# Acylphosphatase (Chitinophagaceae): antibody variant log

Target, acylphosphatase from Chitinophagaceae: MQKTVAITVRGKVQGVWFRRYTLEKAQQLLLTGTVRNTPDGDVAVVATGTEDQLADFIEWCWMGSPKSKVTSVTVEDKELQKFEGFEVVR

Starting binder, an antibody Fv with heavy chain H: and light chain L:, each numbered sequentially from its first residue: VH: EVQLVESGPSLVKPSQTLSLTCSVTGDSGTEPFDNWIRKFPGNKLEFMGYINYHDNTNYKPSLKSRISITRDTSKNQYFLQLNSVTAEDTATYYCARISLSGGGVPSRKDYWGQGTSVTVSS VL: DIQMTQTTSSLSASLGDGITISCRASQDVGYSLNWYQQKPDGTVKLLIYYTSLLYSGVPSRFSGSGSGTDYSLTISNLEQEDIATYFCQQGTQLPPTFGGGTKLEIK

Predicted complex (target, then binder):
């Protein structure tokens, strides 16, 4: 049972290797989708996986990269979308 | 089974520092958020702050100037220091390993201590 | 800070009844809404996370629902062990904040 969510991570999350750690965690959880930095200083993720995989990933977003300081993680449901893998995008 | 136990003084004088210890047993922990939460008279719960696996701390903004959370992973303990206490800091203090997003799976590790009552009074 | 409001501070019900406890957020908290149980002895346990998911070991007579700013905890087939205070808590942004609690008494 797969679903797709859009996740916005706010805080000190750019310039701290956040996207690289996100890629590694998403691959570990067998998620597909994308991660990018936003102009507003946030990190935006679109991820597809099972409910349990996504829940683990969302909790990880609160942990973030070693140098990050996460203050908000918001999640929106999206129409199911399939991706080839998980990638960092611009 | 994981257990969290708070320890420290039950009475602290105004302007002093409240120091509490949370001792964790039963689990080596993987990637926890180690929280301090307090309950005021009248049942109001307040998140105070956490220290995470990377030793990063996040504090409630109104407490930021006087709170410190640290840990000693070799003893499986973490600590609260709250400086310059007043009578308004009288509360039951809980240590807790909780998920901030409301549920980690497969690591659904939500544990609370029993709480320790602290009175700030001259 | 996001304010979490439980307008009902206490409820009284009979064994075997069902009850619903309401929680309102001052702004949209999405799915990151949890329910905690605090027993009279002070023990705190997570019941429901992510709005509607049962935490491990929680009986299925507990259920959660809601979205946006309005959320509910439902307890069916009340048992003596359900005597407790129930709190909602948002986990969307720091600081996590709790409702004022709803005390359940069994008459």
């Amino acid at each position: 049972m797969q679903k797709t969510v859009a996740i916005t991570v706010r805080g000190k999350v750019q310039g701290v290797w956040f996207r690289r750690y996100t890629l590694e965690k998403a691959q570990q959880l067998l998620l597909t989708g994308t991660v990018r930095n936003t102009p507003d200083g946030d990190v935006a993720v679109v991820a597809t996986g099972t409910e349990d995989q996504l829940a683990d990933f969302i909790e990880w977003c609160w942990m973030g990269s070693p140098k990050s300081k996460v203050t908000s993680v918001t999640v929106e449901d999206k129409e199911l979308q399939k991706f080839e893998g998980f990638e960092v995008v611009r | 089974e994981v257990q969290l136990v708070e320890s420290g003084p039950s009475l602290v004088k105004p302007s002093q520092t409240l120091s509490l210890t949370c001792s964790v047993t039963g689990d080596s922990g993987t990637e926890p958020f180690d929280n301090w939460i307090r309950k005021f008279p009248g049942n109001k719960l307040e998140f105070m702050g956490y220290i995470n696996y990377h030793d990063n701390t996040n504090y409630k903004p109104s407490l930021k100037s006087r709170i410190s959370i640290t840990r000693d992973t070799s003893k499986n303990q973490y600590f609260l220091q709250l400086n310059s206490v007043t009578a308004e800091d009288t509360a039951t203090y809980y240590c807790a390993r909780i998920s901030l997003s409301g549920g980690g799976v497969p690591s659904r590790k939500d544990y609370w201590g029993q709480g320790t009552s602290v009175t700030v009074s001259s | 800070d996001i304010q979490m409001t439980q307008t009902t501070s206490s409820l009284s019900a009979s064994l075997g009844d069902g009850i619903t406890i309401s929680c309102r957020a001052s702004q949209d908290v999405g799915y990151s809404l949890n329910w905690y149980q605090q027993k009279p002895d002070g023990t705190v346990k997570l019941l429901i996370y992510y709005t509607s998911l049962l935490y491990s070991g929680v009986p299925s007579r507990f259920s959660g629902s809601g979205s946006g700013t309005d959320y509910s905890l439902t307890i069916s087939n009340l048992e003596q062990e359900d005597i407790a205070t129930y709190f909602c808590q948002q986990g969307t942004q720091l600081p996590p904040t709790f409702g004022g609690g709803t005390k359940l008494e069994i008459k």

All structures here are models, and every effect on binding was predicted from those models rather than measured.

## 1. L:T51→A

This substitution sat in CDR-L2, where L:T51 had no lasting contact with the target. Predicted affinity rose, and the variant became the working design. L:A51 did not reach the target either. The new contacts appeared elsewhere: H:R108 formed a salt bridge with target E59, and the L:Y31 side chain hydrogen-bonded to target K3. The opposite charges of H:R108 and E59 may have contributed, though the model does not show how a change at L:51 would bring them together.

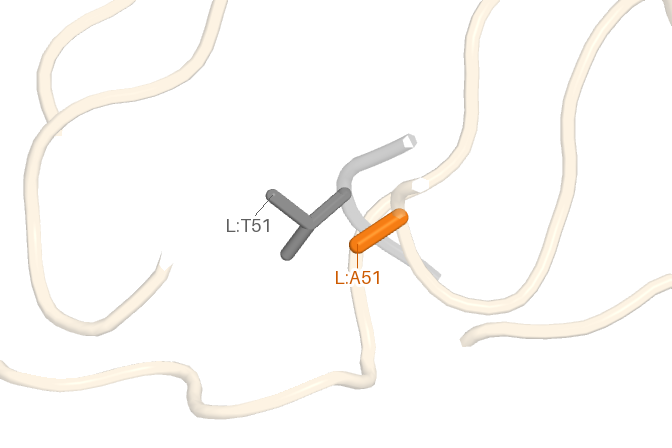
L:T51→A in close-up, with the old side chain in gray and the new one in orange; no target residue is close enough to be drawn in blue. Each close-up shows one of several predicted models, with close polar atoms joined by dashes; some don't hold up in repeat predictions, and the text doesn't count them.

## 2. H:H54→F and L:T92→Y

H:H54, in CDR-H2, rested against target M63 and P66. L:T92, in CDR-L3, hydrogen-bonded to the backbone of target V73 through both its own backbone and its side chain. The pair was predicted to diminish binding, so the working design stayed as it was. H:F54 kept M63 and P66 and added S65, while L:Y92 gave up both hydrogen bonds and lay against target T74. The loss of polar contacts at V73 may have outweighed the extra aromatic surface, but the two substitutions were not separated.

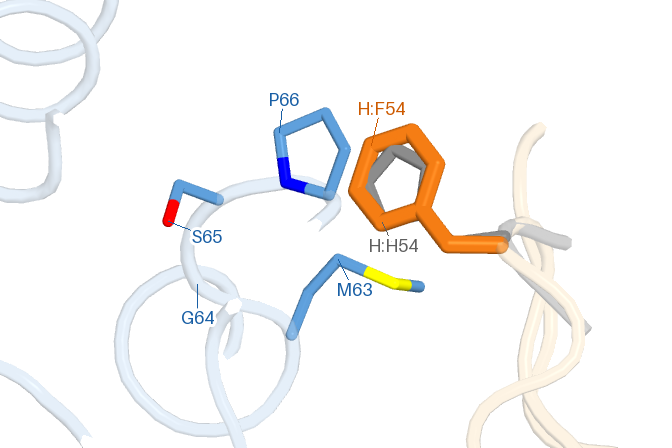
H:H54→F in close-up, with target residues M63, G64, S65 and P66.

## 3. H:P106→D and L:T92→Y

L:T92→Y was tried again, this time beside a CDR-H3 substitution. H:P106 rested against target D52, and L:T92 held its two hydrogen bonds to the V73 backbone. Together the changes were predicted to be advantageous, and this variant became the working design. H:D106 had no lasting target contact, and L:Y92 only grazed W62, V73, T74 and V75. In CDR-H2, the H:H54 side chain gained a hydrogen bond to the backbone of target G64 and contact with S65, while H:N56 and H:N58 lost hydrogen bonds to the backbones of P66 and V70. With contacts both gained and lost, the model does not explain the rise.

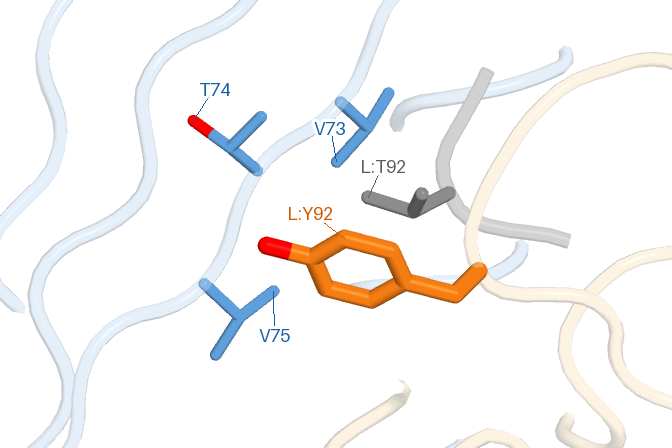
L:T92→Y in close-up, with target residues V73, T74 and V75.

## 4. H:P32→G

H:P32, in CDR-H1, made only marginal contact with target M63. Replacing it with glycine was predicted to boost binding, and the variant was carried forward as the working design. H:G32 stayed just as marginal at M63, but in CDR-H3 the backbone of H:V105 gained a hydrogen bond to target D56. Glycine is smaller and more flexible than proline, which may have let the neighboring loops settle better.

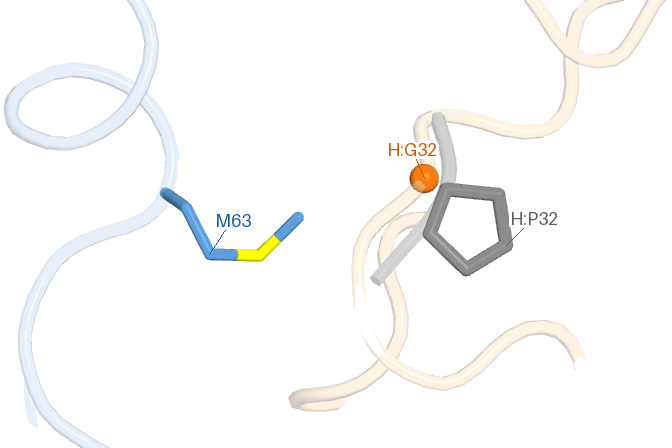
H:P32→G in close-up, with target residue M63.

## 5. L:Y50→K

L:Y50, in CDR-L2, lay against target A55 and I58. The lysine variant was expected to hurt binding badly: predicted affinity fell by a large margin, and the working design was kept. L:K50 held on to A55 and formed a salt bridge with target D56, but lost I58. The binder also shifted on the target, and the backbone hydrogen bond from H:L100 to E59 disappeared. The likely reason is that a charged, flexible chain was a poor replacement for an aromatic ring beside hydrophobic I58, even with a salt bridge in return.

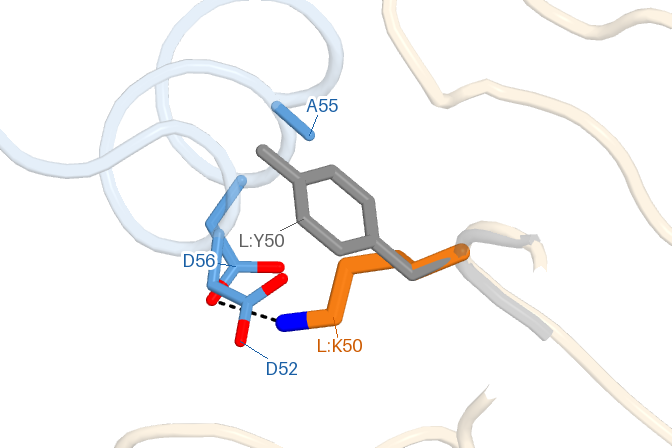
L:Y50→K in close-up, the old binder laid onto the new pose, with target residues D52, A55 and D56.

## 6. H:Y50→V and H:Y53→F

Both substitutions fell in CDR-H2. H:Y50 only brushed target V70, while H:Y53 rested against M63. Predicted affinity fell, and the working design did not change. H:V50 lost its slight contact, and H:F53 remained against M63. Elsewhere, the H:H54 side chain lost a hydrogen bond to the backbone of target S65, and L:L53 moved off D52. Both changes removed a tyrosine hydroxyl, so lost polarity may have mattered, but the contacts do not show which substitution was responsible.

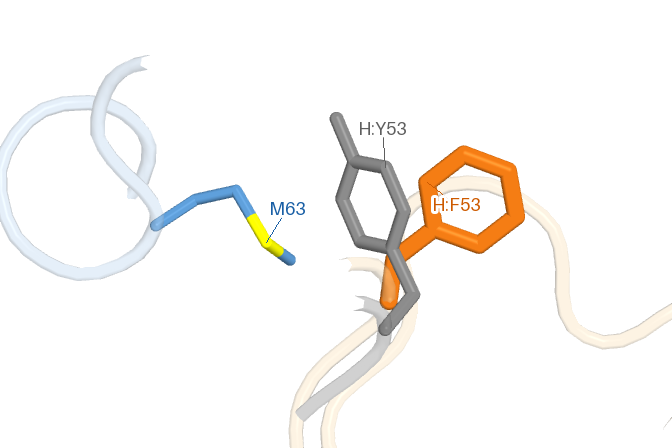
H:Y53→F in close-up, with target residue M63.

## 7. L:P96→W

L:P96, in CDR-L3, had no lasting contact with the target. Tryptophan was predicted to be tolerated, with affinity essentially unchanged, so the working design was retained. The large ring of L:W96 made only slight contact with target E59. In CDR-H1, H:E31 gained a salt bridge with K25 and contact with M63, while H:Y53 lost M63 and H:H54 lost its hydrogen bond to S65. These gains and losses may roughly have cancelled.

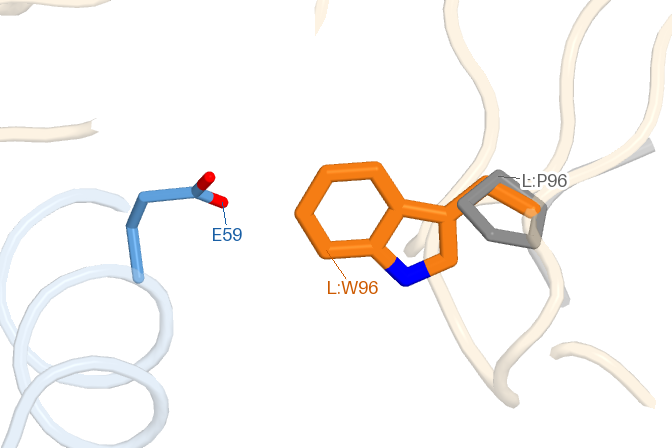
L:P96→W in close-up, with target residue E59.

## 8. H:F33→S and H:S101→A

H:F33, in CDR-H1, rested against target W62 and M63. H:S101, in CDR-H3, hydrogen-bonded to E59 through both backbone and side chain. Despite those contacts, the pair was predicted to be neutral, and the working design stood. H:S33 kept only a trace of contact with M63, and H:A101 had none with the target. The binder shifted: H:E31 formed a salt bridge with K25, and H:I98 and H:L100 moved against E59. The opposite charges of H:E31 and K25 may have offset some of what was lost.

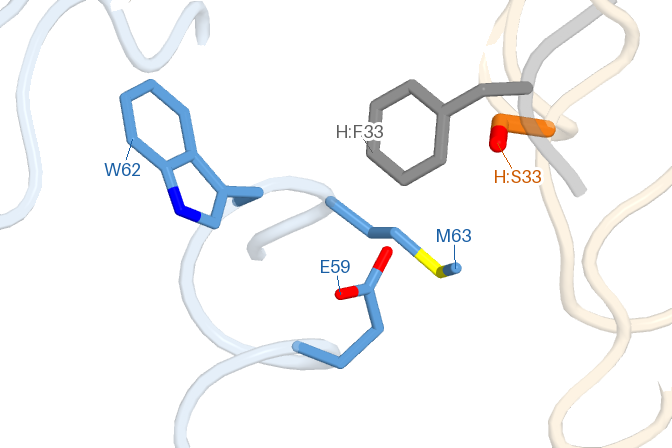
H:F33→S in close-up, with target residues E59, W62 and M63.

## 9. H:N52→F and H:H54→I

H:N52 lay against target M63. Its CDR-H2 neighbor H:H54 touched M63, S65 and P66, and its side chain hydrogen-bonded to the backbones of G64 and S65. This variant was predicted to be severely damaging, and the working design was kept. The model could not place it reliably on the target, so no new contacts can be described. Isoleucine cannot form side-chain hydrogen bonds as histidine can, which may be part of the reason, but the share of each substitution is unknown.

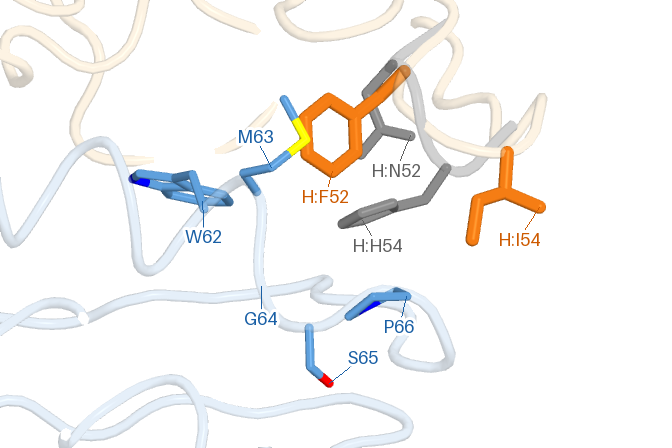
H:N52→F and H:H54→I in close-up, the variant laid onto the earlier design's pose, with target residues W62, M63, G64, S65 and P66.

## 10. L:S52→N and L:L53→F

In CDR-L2, L:S52 just reached target E51, and L:L53 rested against E51 and D52. Predicted affinity dropped sharply, and the working design was left alone. L:N52 lost its slight contact, while L:F53 still covered E51 and D52. Farther away, the H:H54 side chain lost its hydrogen bond to the S65 backbone and H:N56 moved off K69. The local contacts hardly changed and do not account for so large a fall.

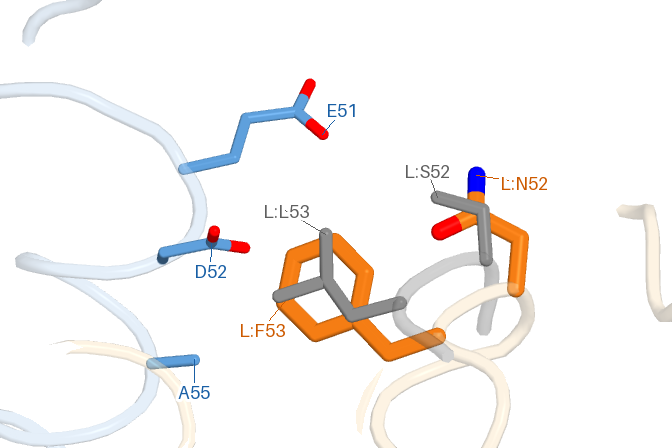
L:S52→N and L:L53→F in close-up, with target residues E51, D52 and A55.

## 11. H:G103→V and H:V105→G

This variant moved a valine within CDR-H3. H:G103 had slight contact with target A55, D56 and E59. H:V105 lay against D56 and hydrogen-bonded to it through its backbone. The exchange was expected to help, and it became the working design. H:V103 grazed Q28, H:G105 came near D52, Q53 and D56, and the binder took up a shifted pose. There H:E31 formed a salt bridge with target K25 and also met M63, while the H:L100 backbone hydrogen-bonded to K25. The new pairing of opposite charges may have helped.

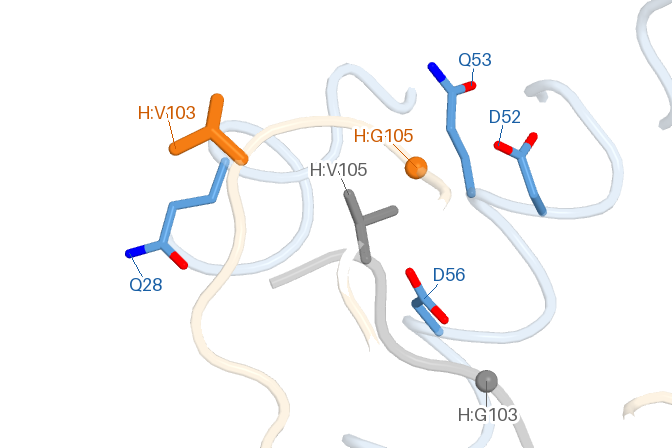
H:G103→V and H:V105→G in close-up, the old binder laid onto the new pose, with target residues Q28, D52, Q53 and D56.

## 12. H:K109→R and L:Y92→G

H:K109, in CDR-H3, had no lasting target contact. L:Y92, itself an earlier substitution, only skimmed W62, V73 and T74. Predicted affinity rose again, and this variant became the working design. H:R109 kept the positive charge and still did not engage the target. L:G92 remained marginal at W62 and V73, while nearby L:L94 gained contact with T71. The smaller glycine may have given L:L94 more room, though the effect of H:K109→R cannot be separated.

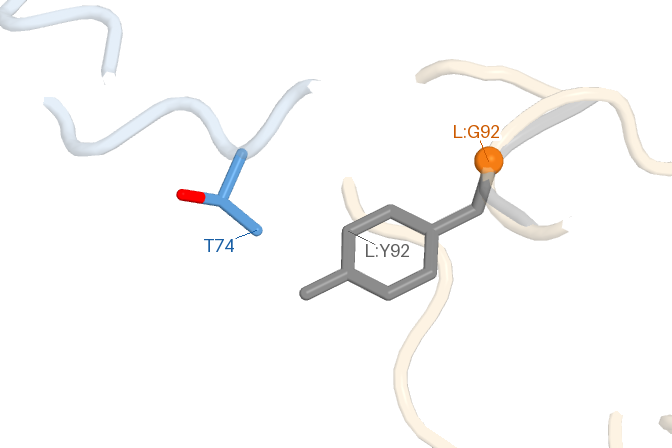
L:Y92→G in close-up, with target residue T74.

## 13. H:N56→D and H:L100→K

The H:N56 side chain, in CDR-H2, hydrogen-bonded to the backbone of target S68. In CDR-H3, H:L100 lay against E59 and W60, and its backbone hydrogen-bonded to K25. The two substitutions were predicted to be strongly damaging together, so the working design remained. H:D56 kept only slight contact with S68. H:K100 stayed by E59 but lost W60 and the hydrogen bond to K25. Lysine brought a positive charge close to target K25, and repulsion there is one plausible cause.

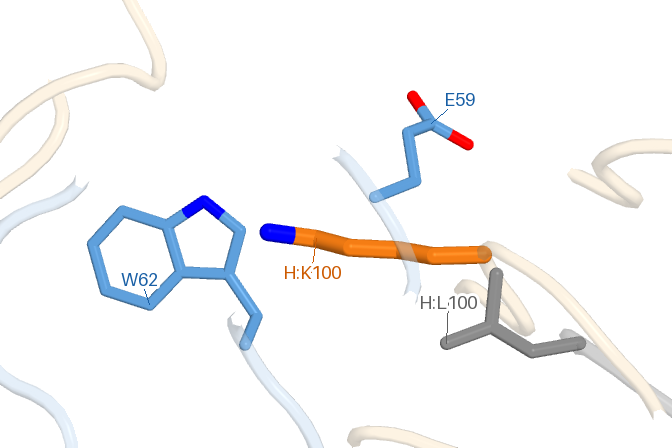
H:L100→K in close-up, the old binder laid onto the new pose, with target residues E59 and W62.

## 14. H:G105→Y

H:G105, in CDR-H3, lay close to target L29, D52, Q53 and D56 without firm contact. Tyrosine was expected to hurt binding greatly, and the working design was not replaced. H:Y105 found no lasting contact of its own. Its neighbors lost three backbone hydrogen bonds: H:G104 to Q28, H:D106 to D52 and H:S107 to D56. A bulky side chain probably did not fit where glycine had let the loop come close.

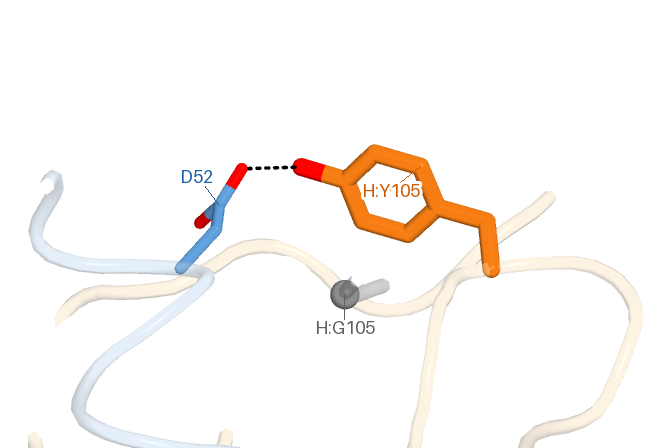
H:G105→Y in close-up, the old binder laid onto the new pose, with target residue D52.

## 15. H:G104→A and L:Y50→G

H:G104, in CDR-H3, shared a backbone-to-backbone hydrogen bond with target Q28. L:Y50 now lay against E51, A55 and I58. The combination was predicted to diminish binding, and the working design was kept. H:A104 preserved the bond to Q28 and added contact with L29 and L30, but L:G50 touched nothing on the target. H:D106 also lost its backbone hydrogen bonds to D52 and D56. Loss of the tyrosine ring probably contributed, though the pair leaves its share open.

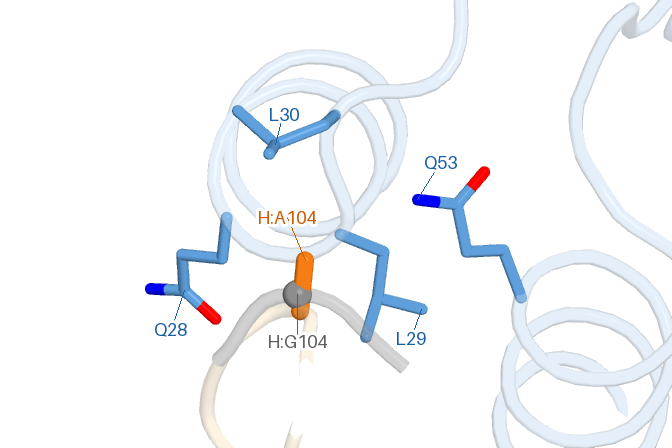
H:G104→A in close-up, with target residues Q28, L29, L30 and Q53.

## 16. H:S107→Y and L:Y50→D

H:S107, in CDR-H3, hydrogen-bonded to target D56 through both backbone and side chain. L:Y50 again covered E51, A55 and I58. Predicted affinity fell steeply, and the working design was unchanged. The model gave no dependable placement, so the new contacts are unknown. At L:50, aspartate would have put a negative charge near target E51, a likely source of repulsion, but H:S107→Y may have done as much harm.

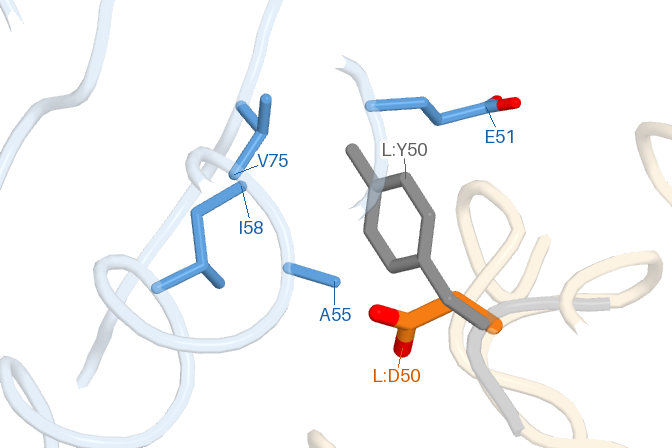
L:Y50→D in close-up, the variant laid onto the earlier design's pose, with target residues E51, A55, I58 and V75.

## Final design

The best design was the variant from trial 12, predicted to bind far better than the starting Fv. It carried H:P32→G, H:G103→V, H:V105→G, H:P106→D, H:K109→R, L:T51→A and L:T92→G.

Final design: VH: EVQLVESGPSLVKPSQTLSLTCSVTGDSGTEGFDNWIRKFPGNKLEFMGYINYHDNTNYKPSLKSRISITRDTSKNQYFLQLNSVTAEDTATYYCARISLSGVGGDSRRDYWGQGTSVTVSS VL: DIQMTQTTSSLSASLGDGITISCRASQDVGYSLNWYQQKPDGTVKLLIYYASLLYSGVPSRFSGSGSGTDYSLTISNLEQEDIATYFCQQGGQLPPTFGGGTKLEIK

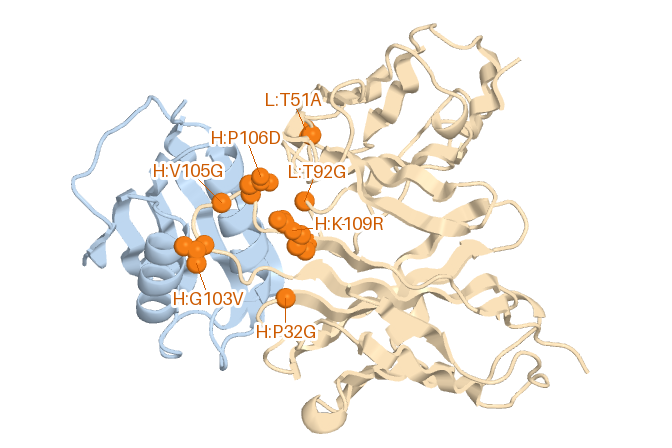
The whole final complex, with the target in pale blue, the binder in pale orange and the side chains that differ from the start as orange spheres.

## What this target wants from a binder

The predictions favored an aromatic side chain at L:50, against target E51, A55 and I58. Lysine alone brought a large predicted loss there, despite its salt bridge; glycine and aspartate also accompanied losses, but in pairs.

Around M63 to S68, they favored keeping H:N52, H:H54 and H:N56, which combine contact with M63 and side-chain hydrogen bonds to the target's backbone. Every variant that altered them fell, though always with a second substitution involved.

CDR-H3 needed to come close to target Q28, D52 and D56, largely through backbone hydrogen bonds. The predictions favored glycine at H:105 and warned clearly against tyrosine. Serine at H:107 and a hydrophobic residue at H:100 look worth keeping, on evidence from paired changes only.

Charge is best matched to the target: H:E31 faces K25 and H:R108 faces E59 in the final model, although neither was tested directly.

Contact alone was a poor guide. H:F33 and H:S101 could be changed together at no predicted cost, while L:S52→N with L:L53→F was costly with little local change. Small residues at H:32 and L:51 were predicted to help without firm contacts of their own, and L:92 ended as glycine, so a large side chain there does not appear necessary.